# Mutations in a nanobody against a desulfoferrodoxin domain protein

The target was the desulfoferrodoxin ferrous iron-binding domain-containing protein from Methanosphaera.

Target sequence: MVDFDFTNIIQCKNSGNVMELIYPGPTVDVNHVNIVEAKTEGEGEAKHLPVITRVDDGYTVKVGDIEHPMDEDHYIAVIEIIADGQVHKQYLKPGDKPEATFKIPEAENITAREFCTKHGLWQV

Starting nanobody, numbered sequentially along the chain: QLQLVESGGGLVQAGGSMRLSCAASGSIHNRYMGWHRQAPGKQRELVAAIVGSAGKYDDSVKGRFTISRDNTKNTVYLQMNSLKVEDTAVYYCARLLYINSPSAYWGQGTQVTVSS

Computed backbone of the complex, before any changes:
């Protein structure tokens, strides 16, 4: 049995579709999907690790310390903040700034992740 | 409960160098870590923070200080070069929830005194 939590990202091996797993069934078919593991360090971290900043009425997440490109064939597709058991998402398109501001109260536990169309899932 | 213990402070001449260490009681992998300082009669201020291996710095220390980490030793470092009298302060290691966090978890601090 594969352990999932409510924030797991999975990818179909056949189509390449990247999906969020809401609830694992009685048997997760690991022959057809991969659990996408978030990167937290290594090659590319300067452009990919999310940087969380507290602002007046929420948090701003930027990708990364060096601004990530937002080209048609290489961009940040989504930024998520996970705060006190809630997932907040901002979908992005090529040409957008690789950042998002989430208007949420100050959280006791907070993390962020982003999906790069070329380099995958990154998280702090 | 994460505990942070700073070491490496002391007396140093202006223009000198010093390296501070912060030993954590638990894993610091996948966490923002930072250093704050408090000069006499002043508010505690963030000096440097680290995200992964990338350091971010207050303008007053940029180019002179380097923050780094060794996740296998659960240790954060602050290399301080070209020290100025104005760098005199108690330096605190901190775990940060976000890059500009006023940390809720500080160590006891280590005194750095820069003499002219």
């Amino acid at each position: 049995m594969v352990d999932f939590d409510f924030t797991n990202i999975i990818q179909c091996k056949n189509s390449g579709n990247v999906m969020e797993l809401i609830y694992p069934g009685p048997t997760v078919d690991v022959n057809h999907v991969n659990i996408v593991e978030a990167k937290t360090e290594g090659e590319g971290e300067a452009k990919h690790l999310p940087v969380i900043t507290r602002v007046d009425d929420g948090y701003t997440v930027k990708v990364g310390d060096i601004e990530h490109p937002m080209d048609e064939d290489h961009y940040i597709a989504v930024i998520e903040i996970i705060a006190d058991g809630q997932v907040h998402k901002q979908y992005l398109k090529p040409g957008d700034k690789p950042e998002a501001t989430f208007k949420i109260p100050e959280a006791e536990n907070i993390t962020a992740r982003e999906f790069c169309t070329k380099h995958g899932l990154w998280q702090v | 409960q994460l505990q942070l213990v700073e070491s490496g402070g002391g007396l140093v001449q202006a223009g000198g160098s010093m390296r501070l260490s912060c030993a954590a009681s638990g894993s610091i992998h996948n966490r923002y870590m930072g250093w704050h300082r408090q000069a006499p009669g002043k508010q505690r201020e963030l000096v440097a923070a680290i995200v992964g291996s990338a350091g971010k710095y207050d303008d007053s220390v940029k180019g002179r200080f380097t923050i780094s980490r060794d996740n296998t030793k659960n240790t954060v470092y602050l290399q301080m070069n070209s020290l100025k009298v104005e760098d005199t302060a108690v330096y605190y290691c901190a775990r940060l929830l976000y890059i500009n966090s006023p940390s809720a978890y500080w160590g006891q601090g280590t005194q750095v005194t820069v003499s002219s």

All structures and changes in binding described here were computed, and none was measured.

## L97->K

With L97->K in CDR3, predicted binding to the target improved. The leucine had only grazed target I52, A107, E108 and I110. The lysine packed against target E108 and formed a hydrogen bond to the backbone of A107. A long side chain with a charged tip probably suited this acidic loop better than a purely hydrophobic one. This candidate became the working design.

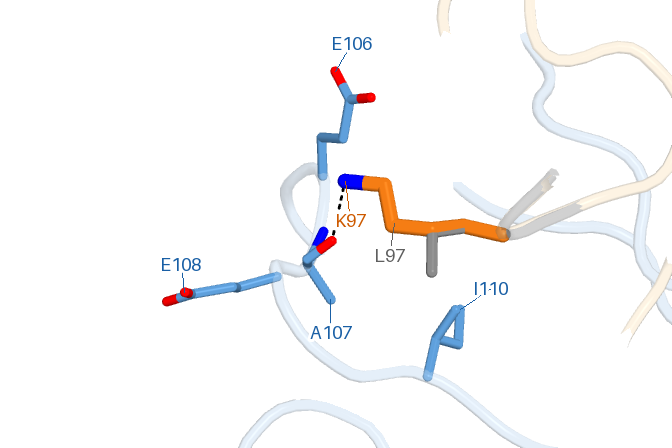
L97->K is shown with the old side chain in gray, the new one in orange, and target E106, A107, E108 and I110 in blue. Throughout, dashed lines are the polar contacts of just the one model drawn; the description keeps to bonds found in a majority of the models.

## H29->T and K97->R

The candidate carrying H29->T and K97->R came out level with the working design in the predictions. In CDR1, H29 had made only glancing contact with target T40 and E41, whereas threonine packed against E41. Arginine kept the hydrogen bond to the target A107 backbone and traded packing on E108 for a salt bridge with E106. The new contacts brought no net benefit, and neither mutation was kept.

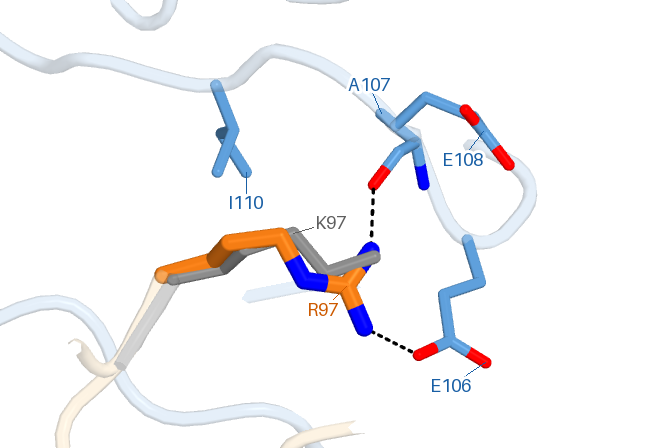
K97->R is shown beside target E106, A107, E108 and I110.

## I99->L

Relative to the working design, I99->L was predicted to bind worse. In CDR3, I99 had rested against V51 and T53 of a target strand while its backbone formed a hydrogen bond with that of I52. The leucine candidate could not be placed reliably, so its contacts were unknown. Isoleucine branches close to the backbone and favors an extended conformation, which may have helped it pair with the strand. I99 was retained.

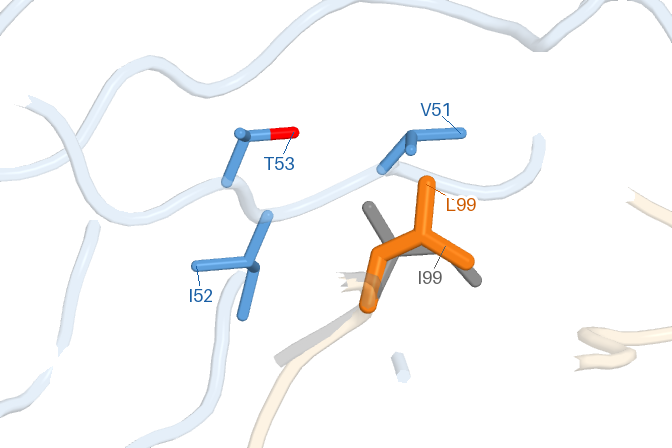
I99->L is shown against target V51, I52 and T53.

## S53->K

After S53->K, the modelled binder held the target more tightly than the working design did. This CDR2 serine had formed hydrogen bonds to E45, on a target helix, through both its backbone and its side chain. Lysine preserved the backbone bond and replaced the other with a salt bridge. Charge pairing plausibly explained the gain in this setting, and K53 was carried forward.

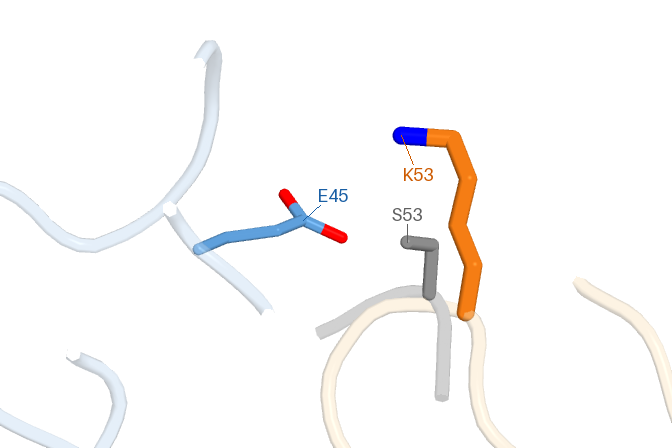
S53->K is shown next to target E45.

## K97->R

The computed effect of K97->R alone was to reduce binding. Lysine had packed against target E108, while arginine made a salt bridge with E106 and a hydrogen bond to the A107 backbone. Elsewhere, binder V51 gained packing on target L49, and binder K53 on target E45. These apparently favorable contacts did not explain the decline. The working design kept K97.

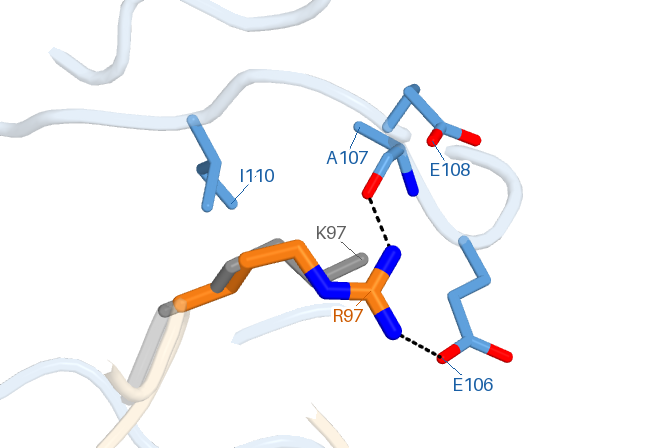
K97->R is shown among target E106, A107, E108 and I110.

## Y98->K and I99->L

When it came to Y98->K with I99->L, predicted binding became far worse. In CDR3, Y98 had lain against target I52, R54 and Y59 and formed a hydrogen bond to E106, while binder I99 paired with the target strand. No dependable structure emerged for the candidate, and it was set aside. Because I99->L alone had cost less in an earlier working design, losing the aromatic ring probably added to the damage.

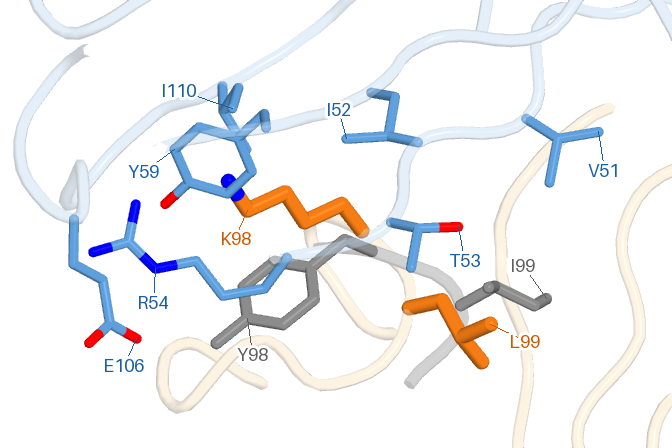
Y98->K and I99->L are laid onto the earlier design's pose, with target V51, I52, T53, R54, Y59, E106 and I110.

## K56->R and I99->E

The pair K56->R and I99->E was predicted to fall far behind the working design. K56 in CDR2 had made a salt bridge with target D65, and I99 had packed against target V51 and T53. The new contacts could not be established. Arginine conserved the positive charge, whereas glutamate put a charge where hydrophobic packing had been. That made I99->E the likelier cause, although it was not tested alone. Both mutations were dropped.

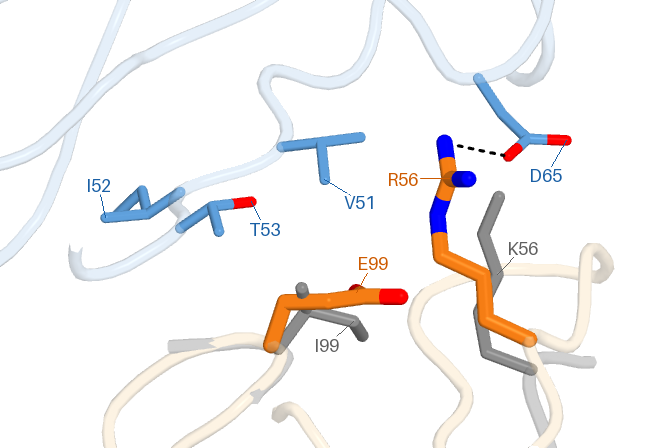
K56->R and I99->E are shown with target V51, I52, T53 and D65.

## Y32->M

Compared with the working design, Y32->M was expected to bind far worse. The CDR1 tyrosine had done two jobs, packing against target I52 and V124 and forming hydrogen bonds to the backbone of P50 and I52. The candidate's placement was uncertain, but a flexible methionine could presumably reproduce neither the flat ring nor its hydroxyl. Y32 stayed.

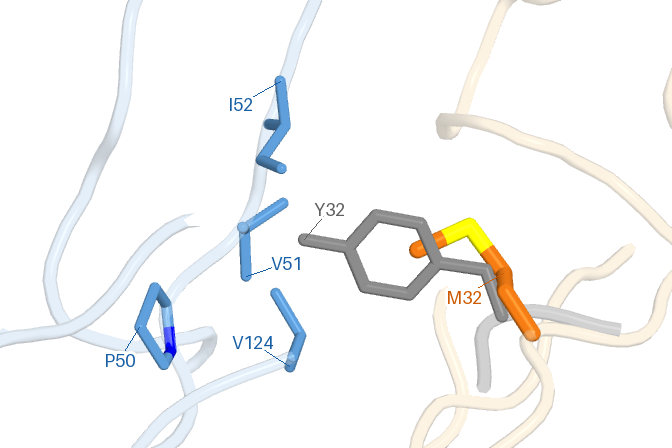
Y32->M is shown beside target P50, V51, I52 and V124.

## Y32->I

After Y32->I, the binder's predicted hold was far looser than that of the working design. No trustworthy complex was obtained here either. Isoleucine is shorter than tyrosine, and its side chain could not replace the hydrogen bonds to the target backbone at P50 and I52. Together with the methionine result, this suggested that hydrophobicity alone was insufficient. The tyrosine was again retained.

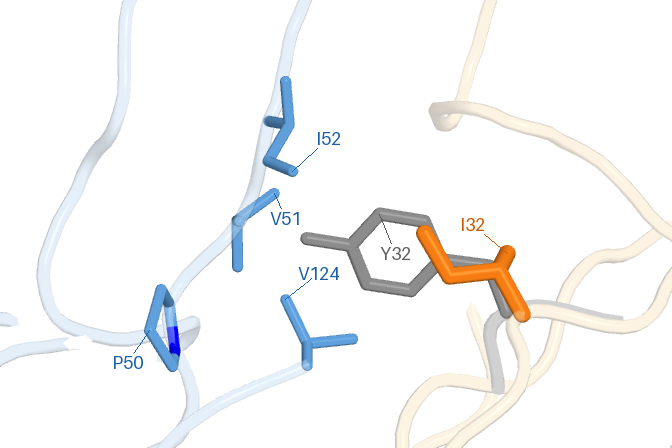
Y32->I is shown against target P50, V51, I52 and V124.

## G52->K

With G52->K, the binder was predicted to grip the target far worse. This CDR2 glycine had only brushed target E45 and L49, and the lysine candidate had no reliable binding geometry. There may have been no room for a long side chain, or the loop may have needed a backbone shape that favors glycine. G52 was kept.

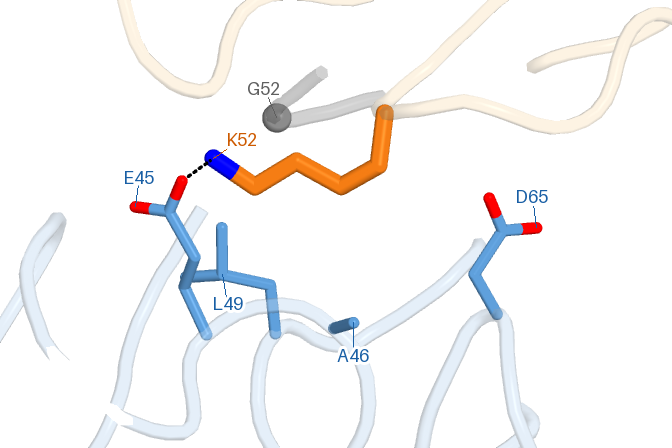
G52->K is shown near target E45, A46, L49 and D65.

## Y98->W

Y98->W did essentially nothing to computed binding. Tryptophan preserved the packing against target I52, R54 and Y59. It lost the hydrogen bond to target E106 but packed against that residue and I110. A larger aromatic ring thus seemed acceptable, with its added surface perhaps offsetting the missing bond. The working design kept Y98.

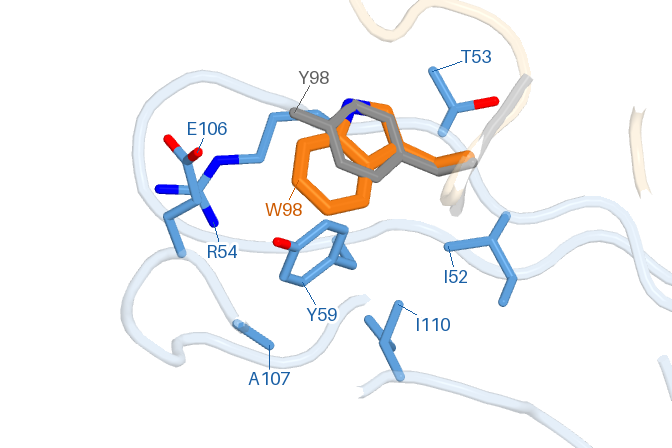
Y98->W is shown among target I52, T53, R54, Y59, E106, A107 and I110.

## K56->Y

In the case of K56->Y, predicted binding grew stronger. The salt bridge with target D65 gave way to a hydrogen bond to the same residue, and binder V51 gained packing against target L49. A positive charge was apparently unnecessary here. The more rigid tyrosine may have helped seat CDR2 while still offering the aspartate a partner. Y56 joined the working design.

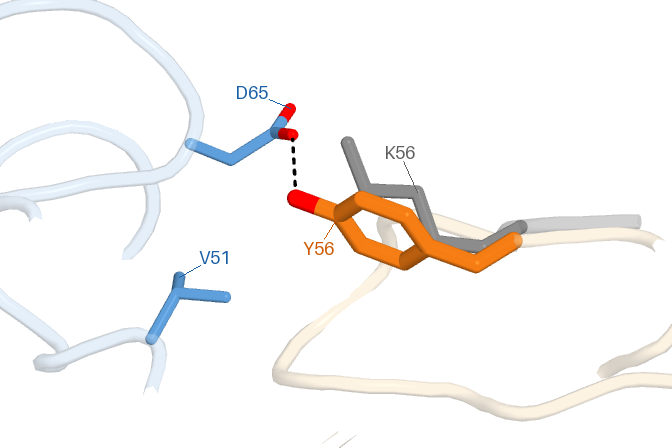
K56->Y is shown with target V51 and D65.

## Y32->F and Y56->D

Tested together, Y32->F and Y56->D came out far behind the working design in predicted binding. Phenylalanine kept the packing on target V51, I52 and V124 but lost the hydrogen bonds to the backbone of P50 and I52. Aspartate made no lasting target contact and may have been repelled by target D65.

Elsewhere, binder H29 gained a hydrogen bond to target E41, and binder R69 a salt bridge with target E45. Packing was lost between binder V51 and target L49, and between binder K97 and target E108. Since both mutations removed hydrogen bonds, the decline could not be assigned to either, and neither was kept.

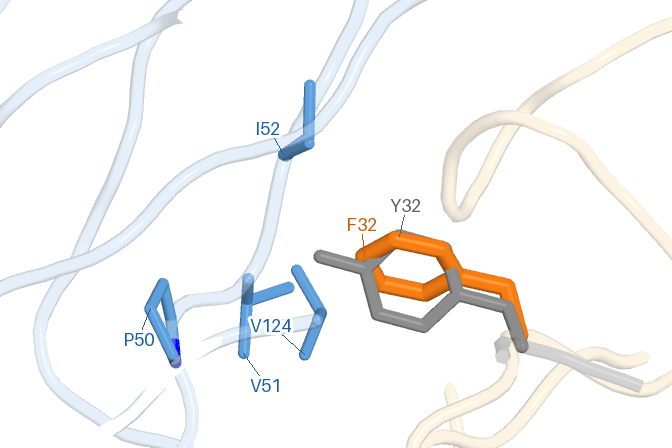
Y32->F is shown beside target P50, V51, I52 and V124.

## V51->L

Relative to the working design, V51->L in the binder's CDR2 was predicted to bind less well. Valine had packed against target L49 and V51, whereas leucine touched target L49 and V124. The binder's framework residue N71 also lost its hydrogen bond to target E41. The longer side chain may have nudged the binder out of position, and the valine was retained.

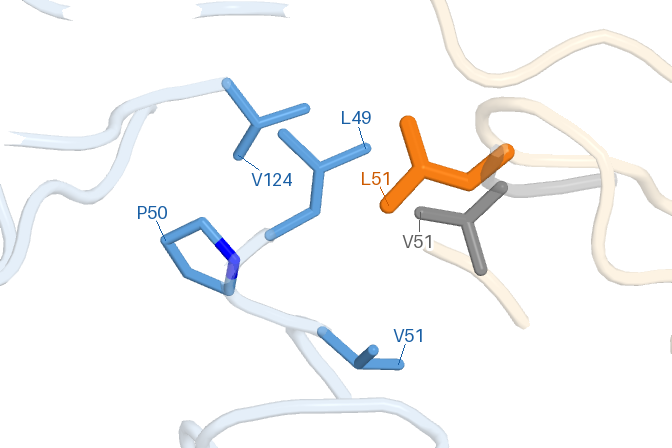
Binder V51->L is shown against target L49, P50, V51 and V124.

## N100->D

After N100->D, the modelled binder held the target far more loosely. In CDR3, N100 had packed against target T53 and formed a hydrogen bond to the R54 backbone. The candidate could not be positioned with confidence. Aspartate has nearly the same shape as asparagine but is charged and lacks the amide's hydrogen bond donor, and either difference could have mattered. N100 stayed.

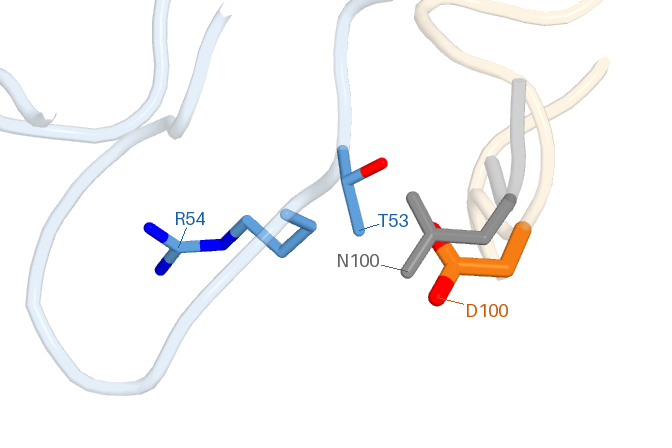
N100->D is shown next to target T53 and R54.

## Y98->I

With Y98->I, the predicted grip on the target was far weaker. The mutation removed the ring that had covered target I52, R54 and Y59, along with the hydroxyl bonded to E106, and no reliable structure showed what replaced them. Given that tryptophan had been tolerated, the site probably needed a broad aromatic face. Y98 was kept.

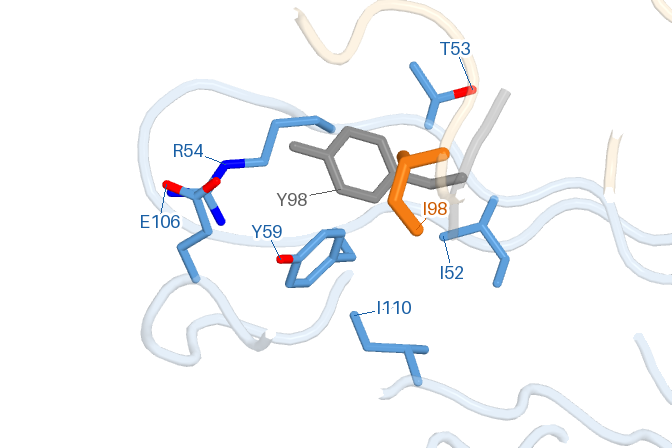
Y98->I is shown among target I52, T53, R54, Y59, E106 and I110.

## K53->S and G55->T

The combined effect of K53->S and G55->T in CDR2 was to improve predicted binding. By this stage K53 only grazed target E45, so there was no longer a salt bridge to lose. The restored serine lightly touched target E45, A46 and D65, and neither glycine nor threonine at binder position 55 made a steady contact.

Binder Y32 lost its hydrogen bond to the target P50 backbone and its packing on I52, and binder V51 lost its packing on target L49. The contacts therefore did not explain the gain, and neither mutation could be credited alone. Both entered the working design.

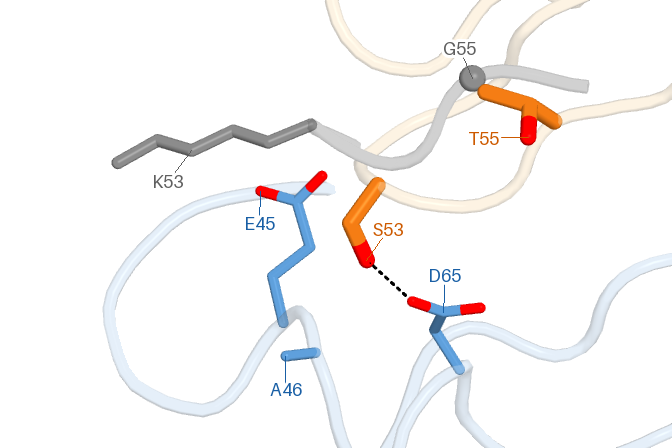
K53->S and G55->T are shown near target E45, A46 and D65.

## N30->H and V51->D

When N30->H was combined with V51->D, predicted binding fell sharply. N30 in CDR1 had formed hydrogen bonds to the backbone and side chain of target T40 and packed against T40 and E41. Binder V51 had rested against the target's own V51. The candidate's arrangement was too uncertain to interpret. Histidine may have disrupted the polar contacts, or aspartate may have been costly to bury against a hydrophobic surface. Neither mutation was adopted.

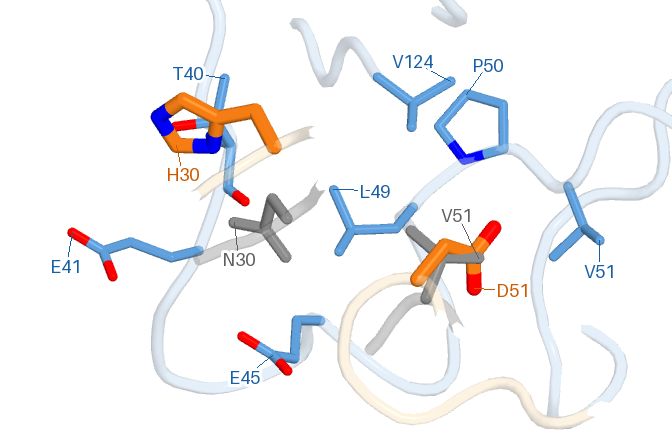
Binder N30->H and V51->D are shown with target T40, E41, E45, L49, P50, V51 and V124.

## The design carrying G55->T, K56->Y and L97->K

The best design overall differed from the start by G55->T, K56->Y and L97->K, with position 53 back at serine. It was predicted to bind far better than the starting nanobody, and its interface was modelled with confidence.

Final sequence: QLQLVESGGGLVQAGGSMRLSCAASGSIHNRYMGWHRQAPGKQRELVAAIVGSATYYDDSVKGRFTISRDNTKNTVYLQMNSLKVEDTAVYYCARLKYINSPSAYWGQGTQVTVSS

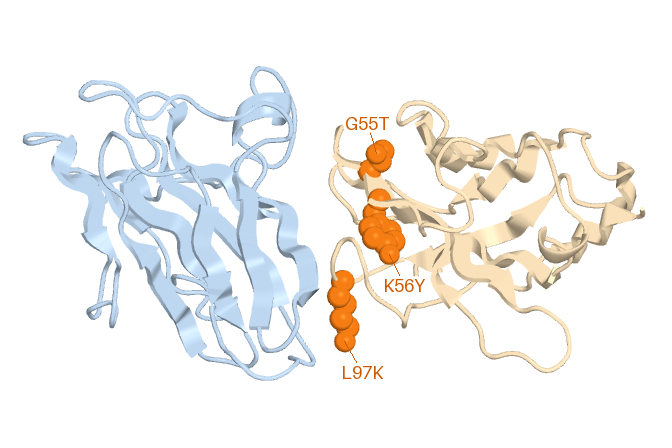
The whole final complex is shown with the target in pale blue, the binder in pale orange, and the side chains that differ from the start as orange spheres.

## What the target wanted from a binder

The predictions favored a binder anchored on the target strand from P50 to R54. On the binder, this meant tyrosine at 32 to reach the strand's backbone, a large aromatic ring at 98, isoleucine at 99 and a neutral amide at 100. Around that core, they favored lysine over leucine or arginine at 97, tyrosine over lysine at 56, a compact valine at 51 and glycine at 52. Binder S53 and T55 were supported only as a pair, while H29 and N30 supplied polar contacts to the target loop at T40 and E41.

The predictions argued against aliphatic replacements at binder positions 32 and 98, lysine at 52 and aspartate at 100. Acidic residues at 51, 56 and 99 also fared badly, though each came with a second mutation. Even the conservative change to leucine at 51 or 99 weakened predicted binding, which suggested that side-chain shape mattered along with hydrophobicity.